The target is prefoldin subunit 2 from saccharomyceta.

Target sequence: MSQQITQRKQQELQLQYTNYKNGLQQIAQKIGDVEQEAEEHKLVLETLEPLSGDRKCFRMINGVLVERTVKDVVPALKTNSEGLKKVLEDLVKQYNSKQQEMEKWKKKNNIQVVQQ

Starting binder sequence: SRELLRLFEEFGERSPSLRRFIERHRDRLERIVGTEEPEEALRAIAQLMKESGELSPERVDAYAAALAAASQ

Computed backbone of the complex, before any changes:
Amino acid sequence: MSQQITQRKQQELQLQYTNYKNGLQQIAQKIGDVEQEAEEHKLVLETLEPLSGDRKCFRMINGVLVERTVKDVVPALKTNSEGLKKVLEDLVKQYNSKQQEMEKWKKKNNIQVVQQ
Amino acid sequence: SRELLRLFEEFGERSPSLRRFIERHRDRLERIVGTEEPEEALRAIAQLMKESGELSPERVDAYAAALAAASQ
């Protein structure tokens, strides 16, 4: 086996490791973004729910503000909030799956990573 | 319509990305609330949030709803 082939294998393994780490980091960033949006929806719902259902309110639909009432808006925001929870669950599953894939890859290639 | 900016800042205390948006656009937000009637100020703030691209459409929708209802 030429020395050139061994160096090529080491470069491929380093690239694969970097891709795993970057992919995990991107998913983790998205998880944080979705968690923040969910907290913001919770804050808005806490603000609106004690108000009269007849209180004037707006929604932005396709870039246009449309007049509504609190009783019309609260169910829509709850639906959005539930959607965010499902997106978060899916992102956590994606993270865990990629983490498991990286651990299998480490074992298959006898990778030892010193983390400091 | 300074009340709108105060409410917006209160939401920003619990949202780092909204706080960054408010600080980045403070001069324009100040002009909007200092020169526009309340409903037009709300529309201008919502439009600024939309134009900036810094907040998702769903977040703009949620904040516009909260600002409108809470300011009454």

All structures and binding effects described here were computed rather than measured.

## Variant 1: R59P

R59P was predicted to lower affinity. In binder helix 4, arginine had formed a salt bridge with target E40. Proline lay against target E37 and E40 but offered no charge, which probably explained the loss. The starting design remained the parent.

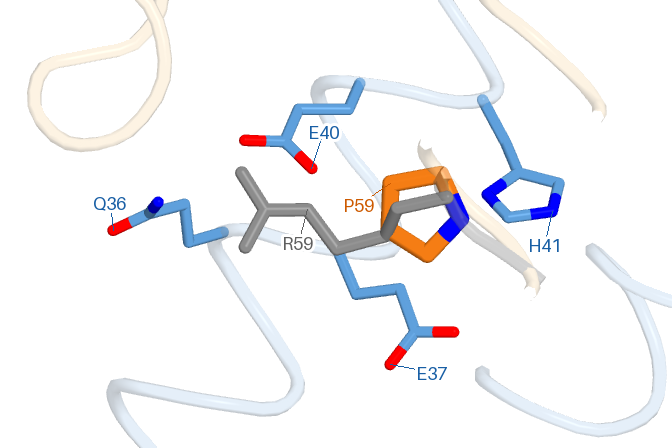
R59P is shown near target E37 and E40, with the old side chain gray, the new one orange and target residues blue. Throughout, dashed lines are the polar contacts of just the one model drawn; a bond that most other predictions lack is treated as absent in the text.

## Variant 2: A69E/Q72I

A69E/Q72I was predicted to be detrimental to binding. At the parent's C-terminal end, the A69 backbone had hydrogen-bonded to target R55, and Q72 to the backbone of target K56. The variant could not be placed reliably on the target, so contacts could not explain the result.

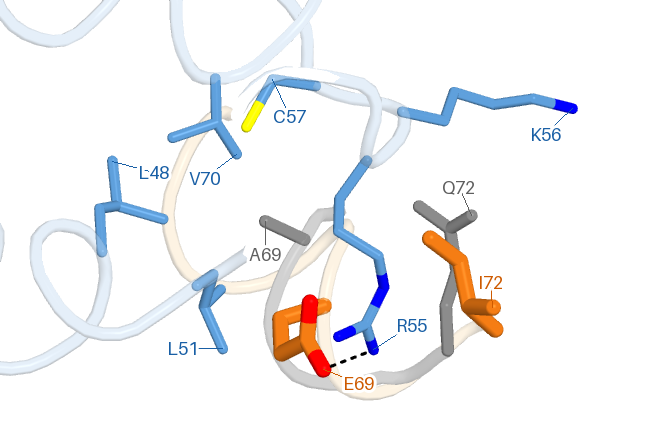
A69E/Q72I is shown near target R55, K56 and C57.

## Variant 3: S17R/E58R

Predicted binding improved with S17R/E58R, which became the parent. R17 in binder helix 2 gained a salt bridge with target D33. In helix 4, E58 had sat beside the like-charged target E37, whereas R58 paired with it, as binder R59 now did too. Positive charge appeared to suit this acidic patch, though neither substitution was tested alone.

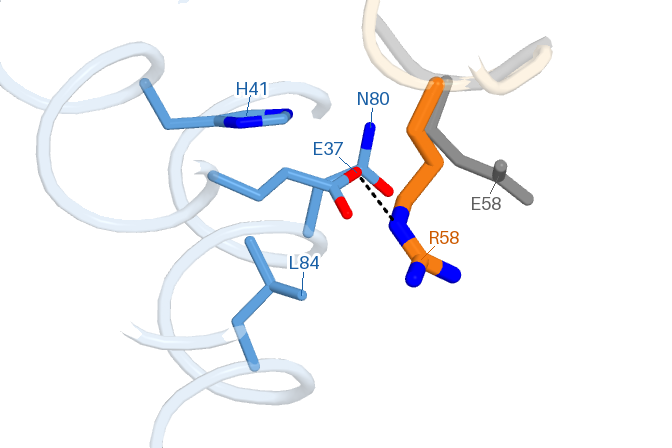
E58R is shown with target E37, H41, N80 and L84.

## Variant 4: R59K/A65V

When R59K/A65V was modeled, the complex was strongly destabilized. Lysine kept the salt bridge to target E40 but lost the one to E37. V65 in helix 4 gained contact with target L48 and R59 and a backbone hydrogen bond with target F58, while binder A62 lost target V44. Weaker charge pairing, a displaced helix or both may have been responsible.

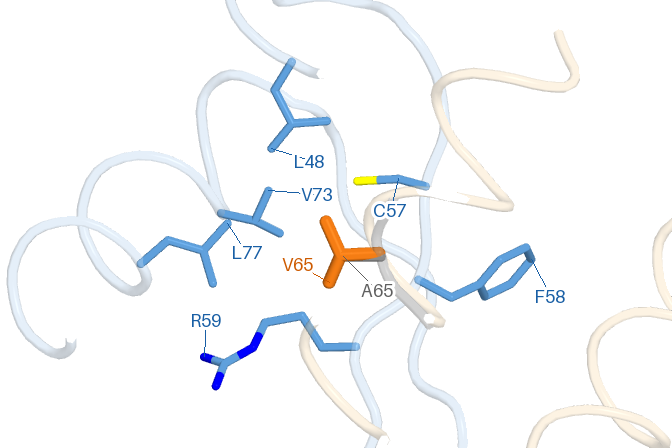
A65V is shown among target L48, F58, R59 and V73.

## Variant 5: A68G

With A68G, the complex was expected to form much more readily, and the substitution was carried forward. Alanine in helix 4 had rested on target F58, which glycine only grazed. Elsewhere, binder E39 gained a salt bridge with target K56 but also approached the like-charged E67. Removing the methyl may have let the binder settle differently, though the contacts did not clearly explain so large a gain.

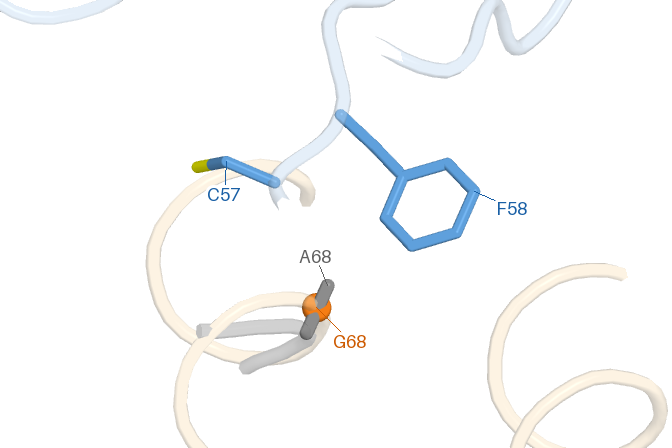
A68G is shown beside target C57 and F58.

## Variant 6: S15A/L42A

S15A/L42A was computed to enhance affinity and became the parent. Binder loop residue 15 lost its hydrogen bond to target E40 but stayed against it. In helix 3, A42 gave up leucine's packing against target F58 and L65, while neighboring R43 gained contact with F58 and a salt bridge with target E67. The smaller residue perhaps made room for R43, but the two substitutions were not separated.

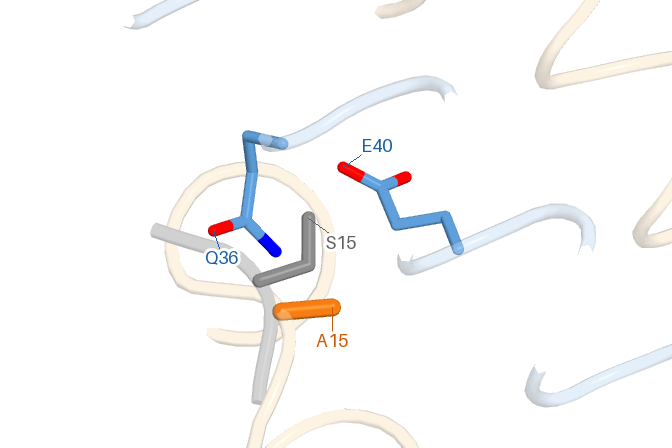
S15A is shown near target Q36 and E40.

## Variant 7: K50R/A69S

K50R/A69S was predicted to be neutral for binding and was not kept. R50 in helix 3 still lay against target M60 and G63, although lysine's hydrogen bond to the G63 backbone disappeared. S69 retained the bond to target R55, which came from the binder's backbone.

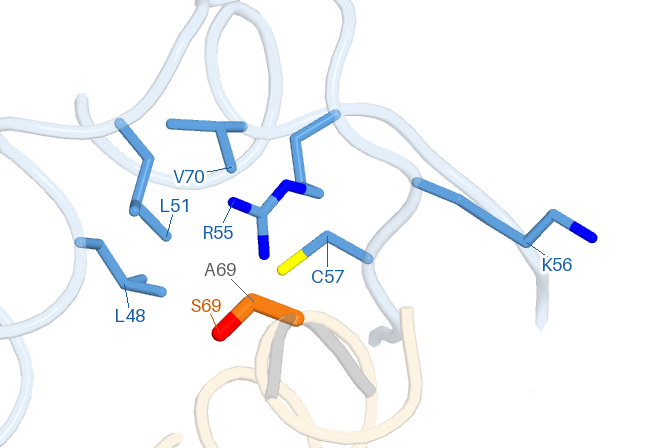
A69S is shown with target L48, L51 and R55.

## Variant 8: A65P/A69V

Modeled binding held with A65P/A69V. In helix 4, proline pressed against target L48, C57, F58 and V73, which alanine had only brushed, and valine reached target L48 and L51. Binder R14 and P16 lost contact with target Q36, possibly offsetting the added packing. The parent was retained.

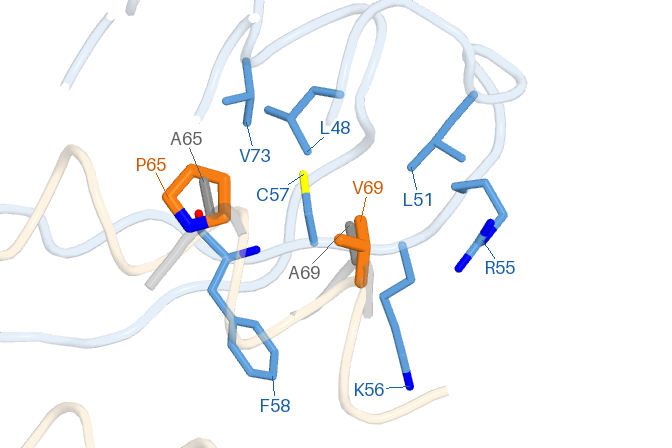
A65P/A69V is shown among target L48, L51, F58 and V73.

## Variant 9: A62L/Y63H

When A62L/Y63H was modeled, the complex was about as stable as before, so the parent stayed. L62 extended helix 4's contacts to target E40 and L77. H63 preserved tyrosine's hydrogen bond to target E40 but no longer covered V44, and binder S56 and R59 lost polar bonds to target E37. Gains and losses seemed to cancel.

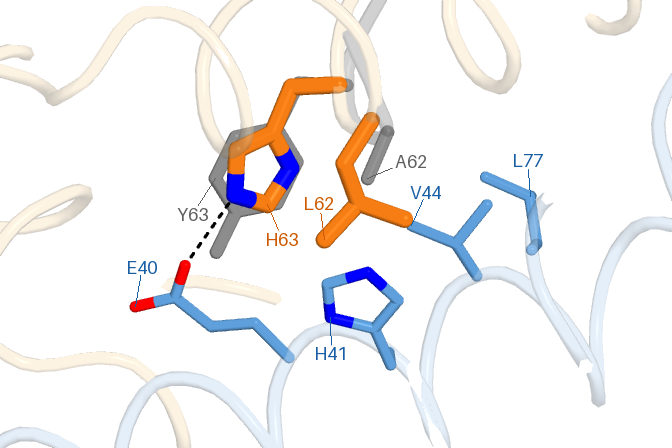
A62L/Y63H is shown with target E40, H41, V44 and L77.

## Variant 10: A64L/A65T

With A64L/A65T, the complex was expected to form far less readily. L64 remained peripheral, while T65 met target C57 and V73 and hydrogen-bonded to the F58 backbone. Farther away, binder R14 lost its bonds to target Q36 and E39. Threonine and valine both branch at the beta carbon, which may fit poorly at this helical position, but neither was tested alone.

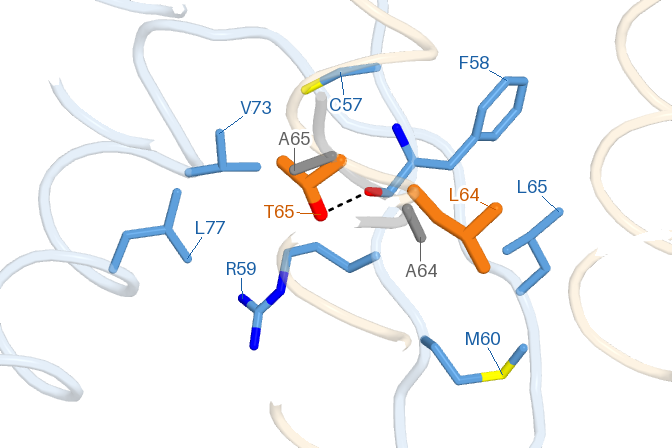
A64L/A65T is shown near target C57, F58, L65 and V73.

## Variant 11: K50V/D61F

K50V/D61F was computed to preserve affinity and was not adopted. V50 kept target M60 but lost G63. In helix 4, F61 exchanged aspartate's salt bridge with target R59 and hydrogen bond to the M60 backbone for packing that extended to target V73, A76 and L77. Nonpolar burial may have compensated for the polar bonds.

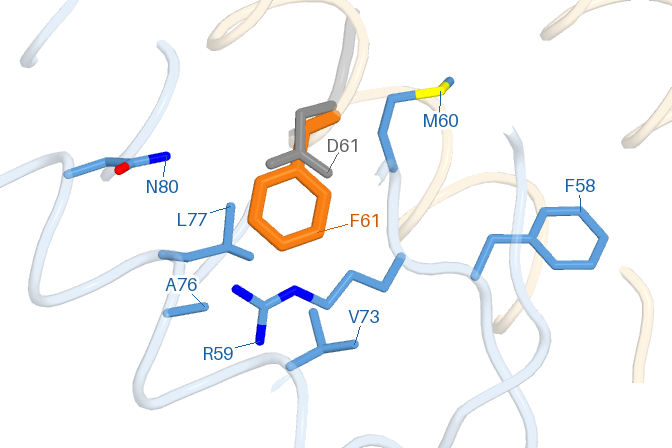
D61F is shown with target R59, M60, V73, A76 and L77.

## Variant 12: A46W

A46W was predicted to have little effect on binding, leaving the parent in place. Alanine in helix 3 had touched target L65, and tryptophan reached M60 as well. Binder K50 lost its own contact with M60, suggesting that the ring mostly replaced existing packing.

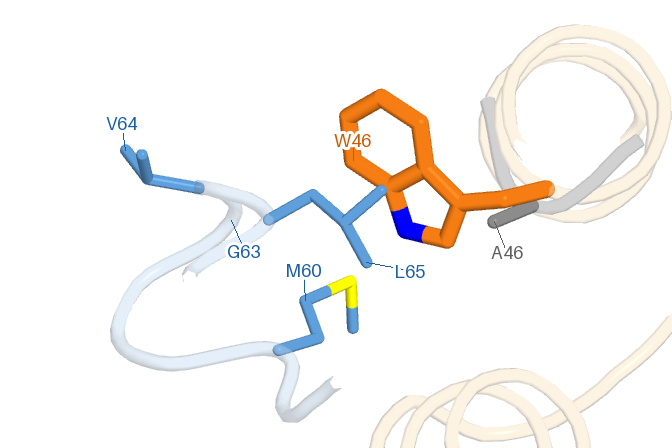
A46W is shown beside target M60 and L65.

## Variant 13: L4P

Predicted binding held with L4P, which was not kept. Neither residue at this helix 1 position made steady contact with the target. Proline usually disrupts helices, but it may have been tolerated so close to the N-terminus.

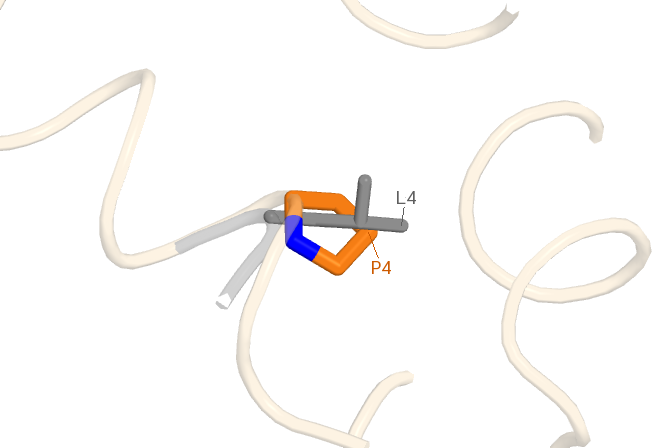
L4P is shown with no target residue close enough to draw.

## Variant 14: A62W/A69Q

When A62W/A69Q was modeled, the complex was destabilized. W62 added target E37, E40 and L84 to alanine's contacts, and Q69 added target L48, L51 and a backbone bond with K56. Binder S56 and R59 lost polar bonds to target E37, but that had also happened in neutral variant 9. Crowding by tryptophan was a possible cause, though it was not isolated.

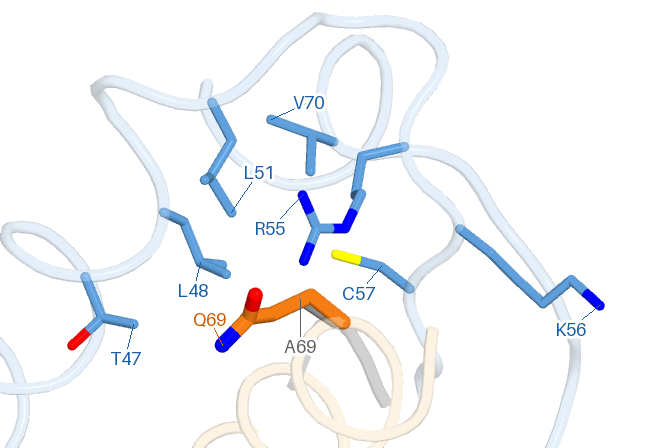
A69Q is shown with target L48, L51, R55 and K56.

## Variant 15: R14A/V60K

With R14A/V60K, the complex was expected to form less readily. Shortening R14 in helix 1 removed a salt bridge with target E39 and packing against L43, and its backbone bond to target Q36 also vanished. K60 still touched target M60, but put a charge beside that nonpolar side chain. Either substitution could have contributed.

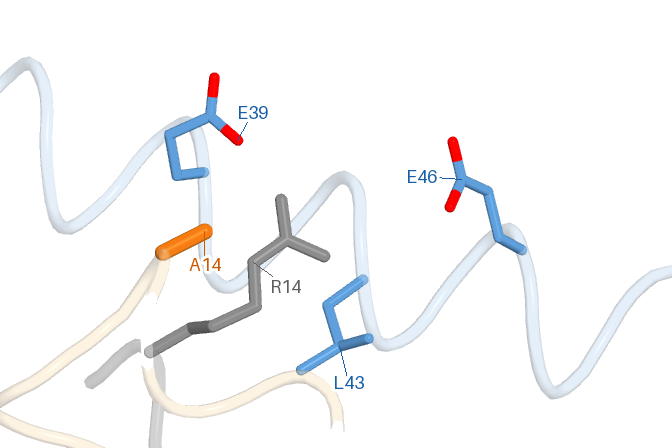
R14A is shown near target E39, L43 and E46.

## Variant 16: Q72Y

Q72Y was predicted to preserve affinity and was not carried forward. The binder's terminal residue stayed against target K56 but left R55, and binder E39 lost its salt bridge with K56. These contacts seemed dispensable here.

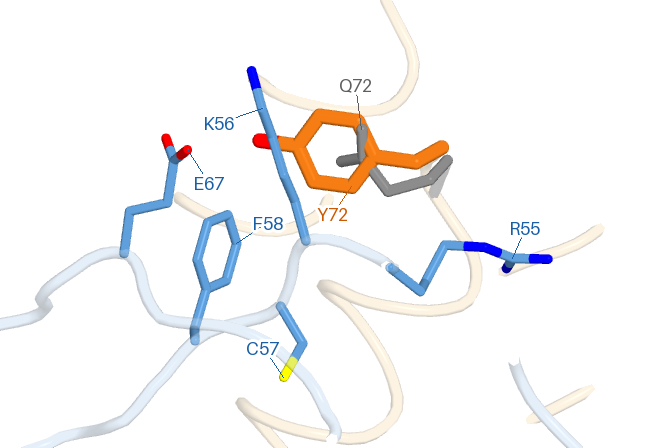
Q72Y is shown beside target R55 and K56.

## Variant 17: R17Y

R17Y was predicted to be neutral for binding, and the parent was retained. Tyrosine replaced the salt bridge to target D33 with a hydrogen bond and leaned on target Q36. Together, these apparently made up for the lost charge.

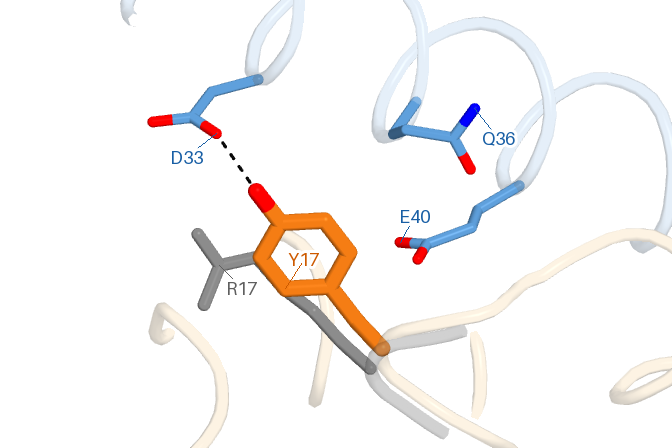
R17Y is shown with target D33, Q36 and E40.

## The resulting design

The best design was variant 6, which carried S15A/S17R/L42A/E58R/A68G and was predicted to bind far better than the start.

Final binder sequence: SRELLRLFEEFGERAPRLRRFIERHRDRLERIVGTEEPEEAARAIAQLMKESGELSPRRVDAYAAALGAASQ

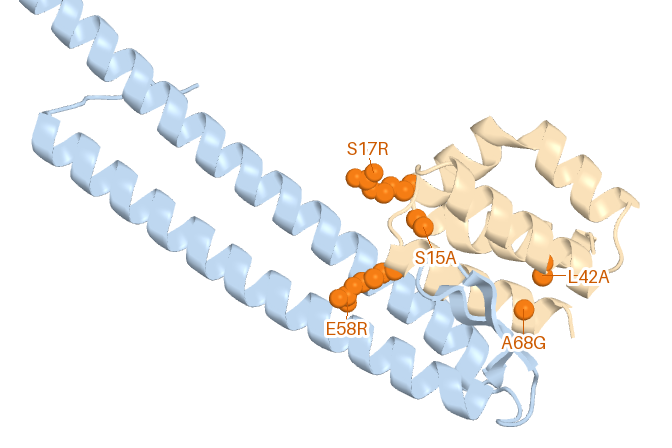
The final complex is shown with the target pale blue, the binder pale orange and side chains that differ from the start as orange spheres.

## What this target wants from a binder

The predictions favored positive charge facing target D33, E37, E39 and E40, supplied by binder R14, R17 and R59, although tyrosine served equally at 17. They also favored the pair of substitutions that removed the acid at binder position 58, even though R58 was not among the final model's steady contacts.

Binder F11, A62, Y63 and A66 provided nonpolar packing around target L43 and V44. Along the target's strands, binder R43, A46, K50 and V60 covered F58, M60 and L65, while binder R43 and D61 paired with target E67 and R59, respectively.

Small residues were favored at binder position 68, where glycine alone gave a large predicted gain, and jointly at 15 and 42. Extra bulk at 46, 61, 62 or 69 brought no predicted benefit. The models argued against proline at 59 and, less certainly because the substitutions came in pairs, against lysine at 59, valine or threonine at 65, R14A/V60K, A62W/A69Q and A69E/Q72I.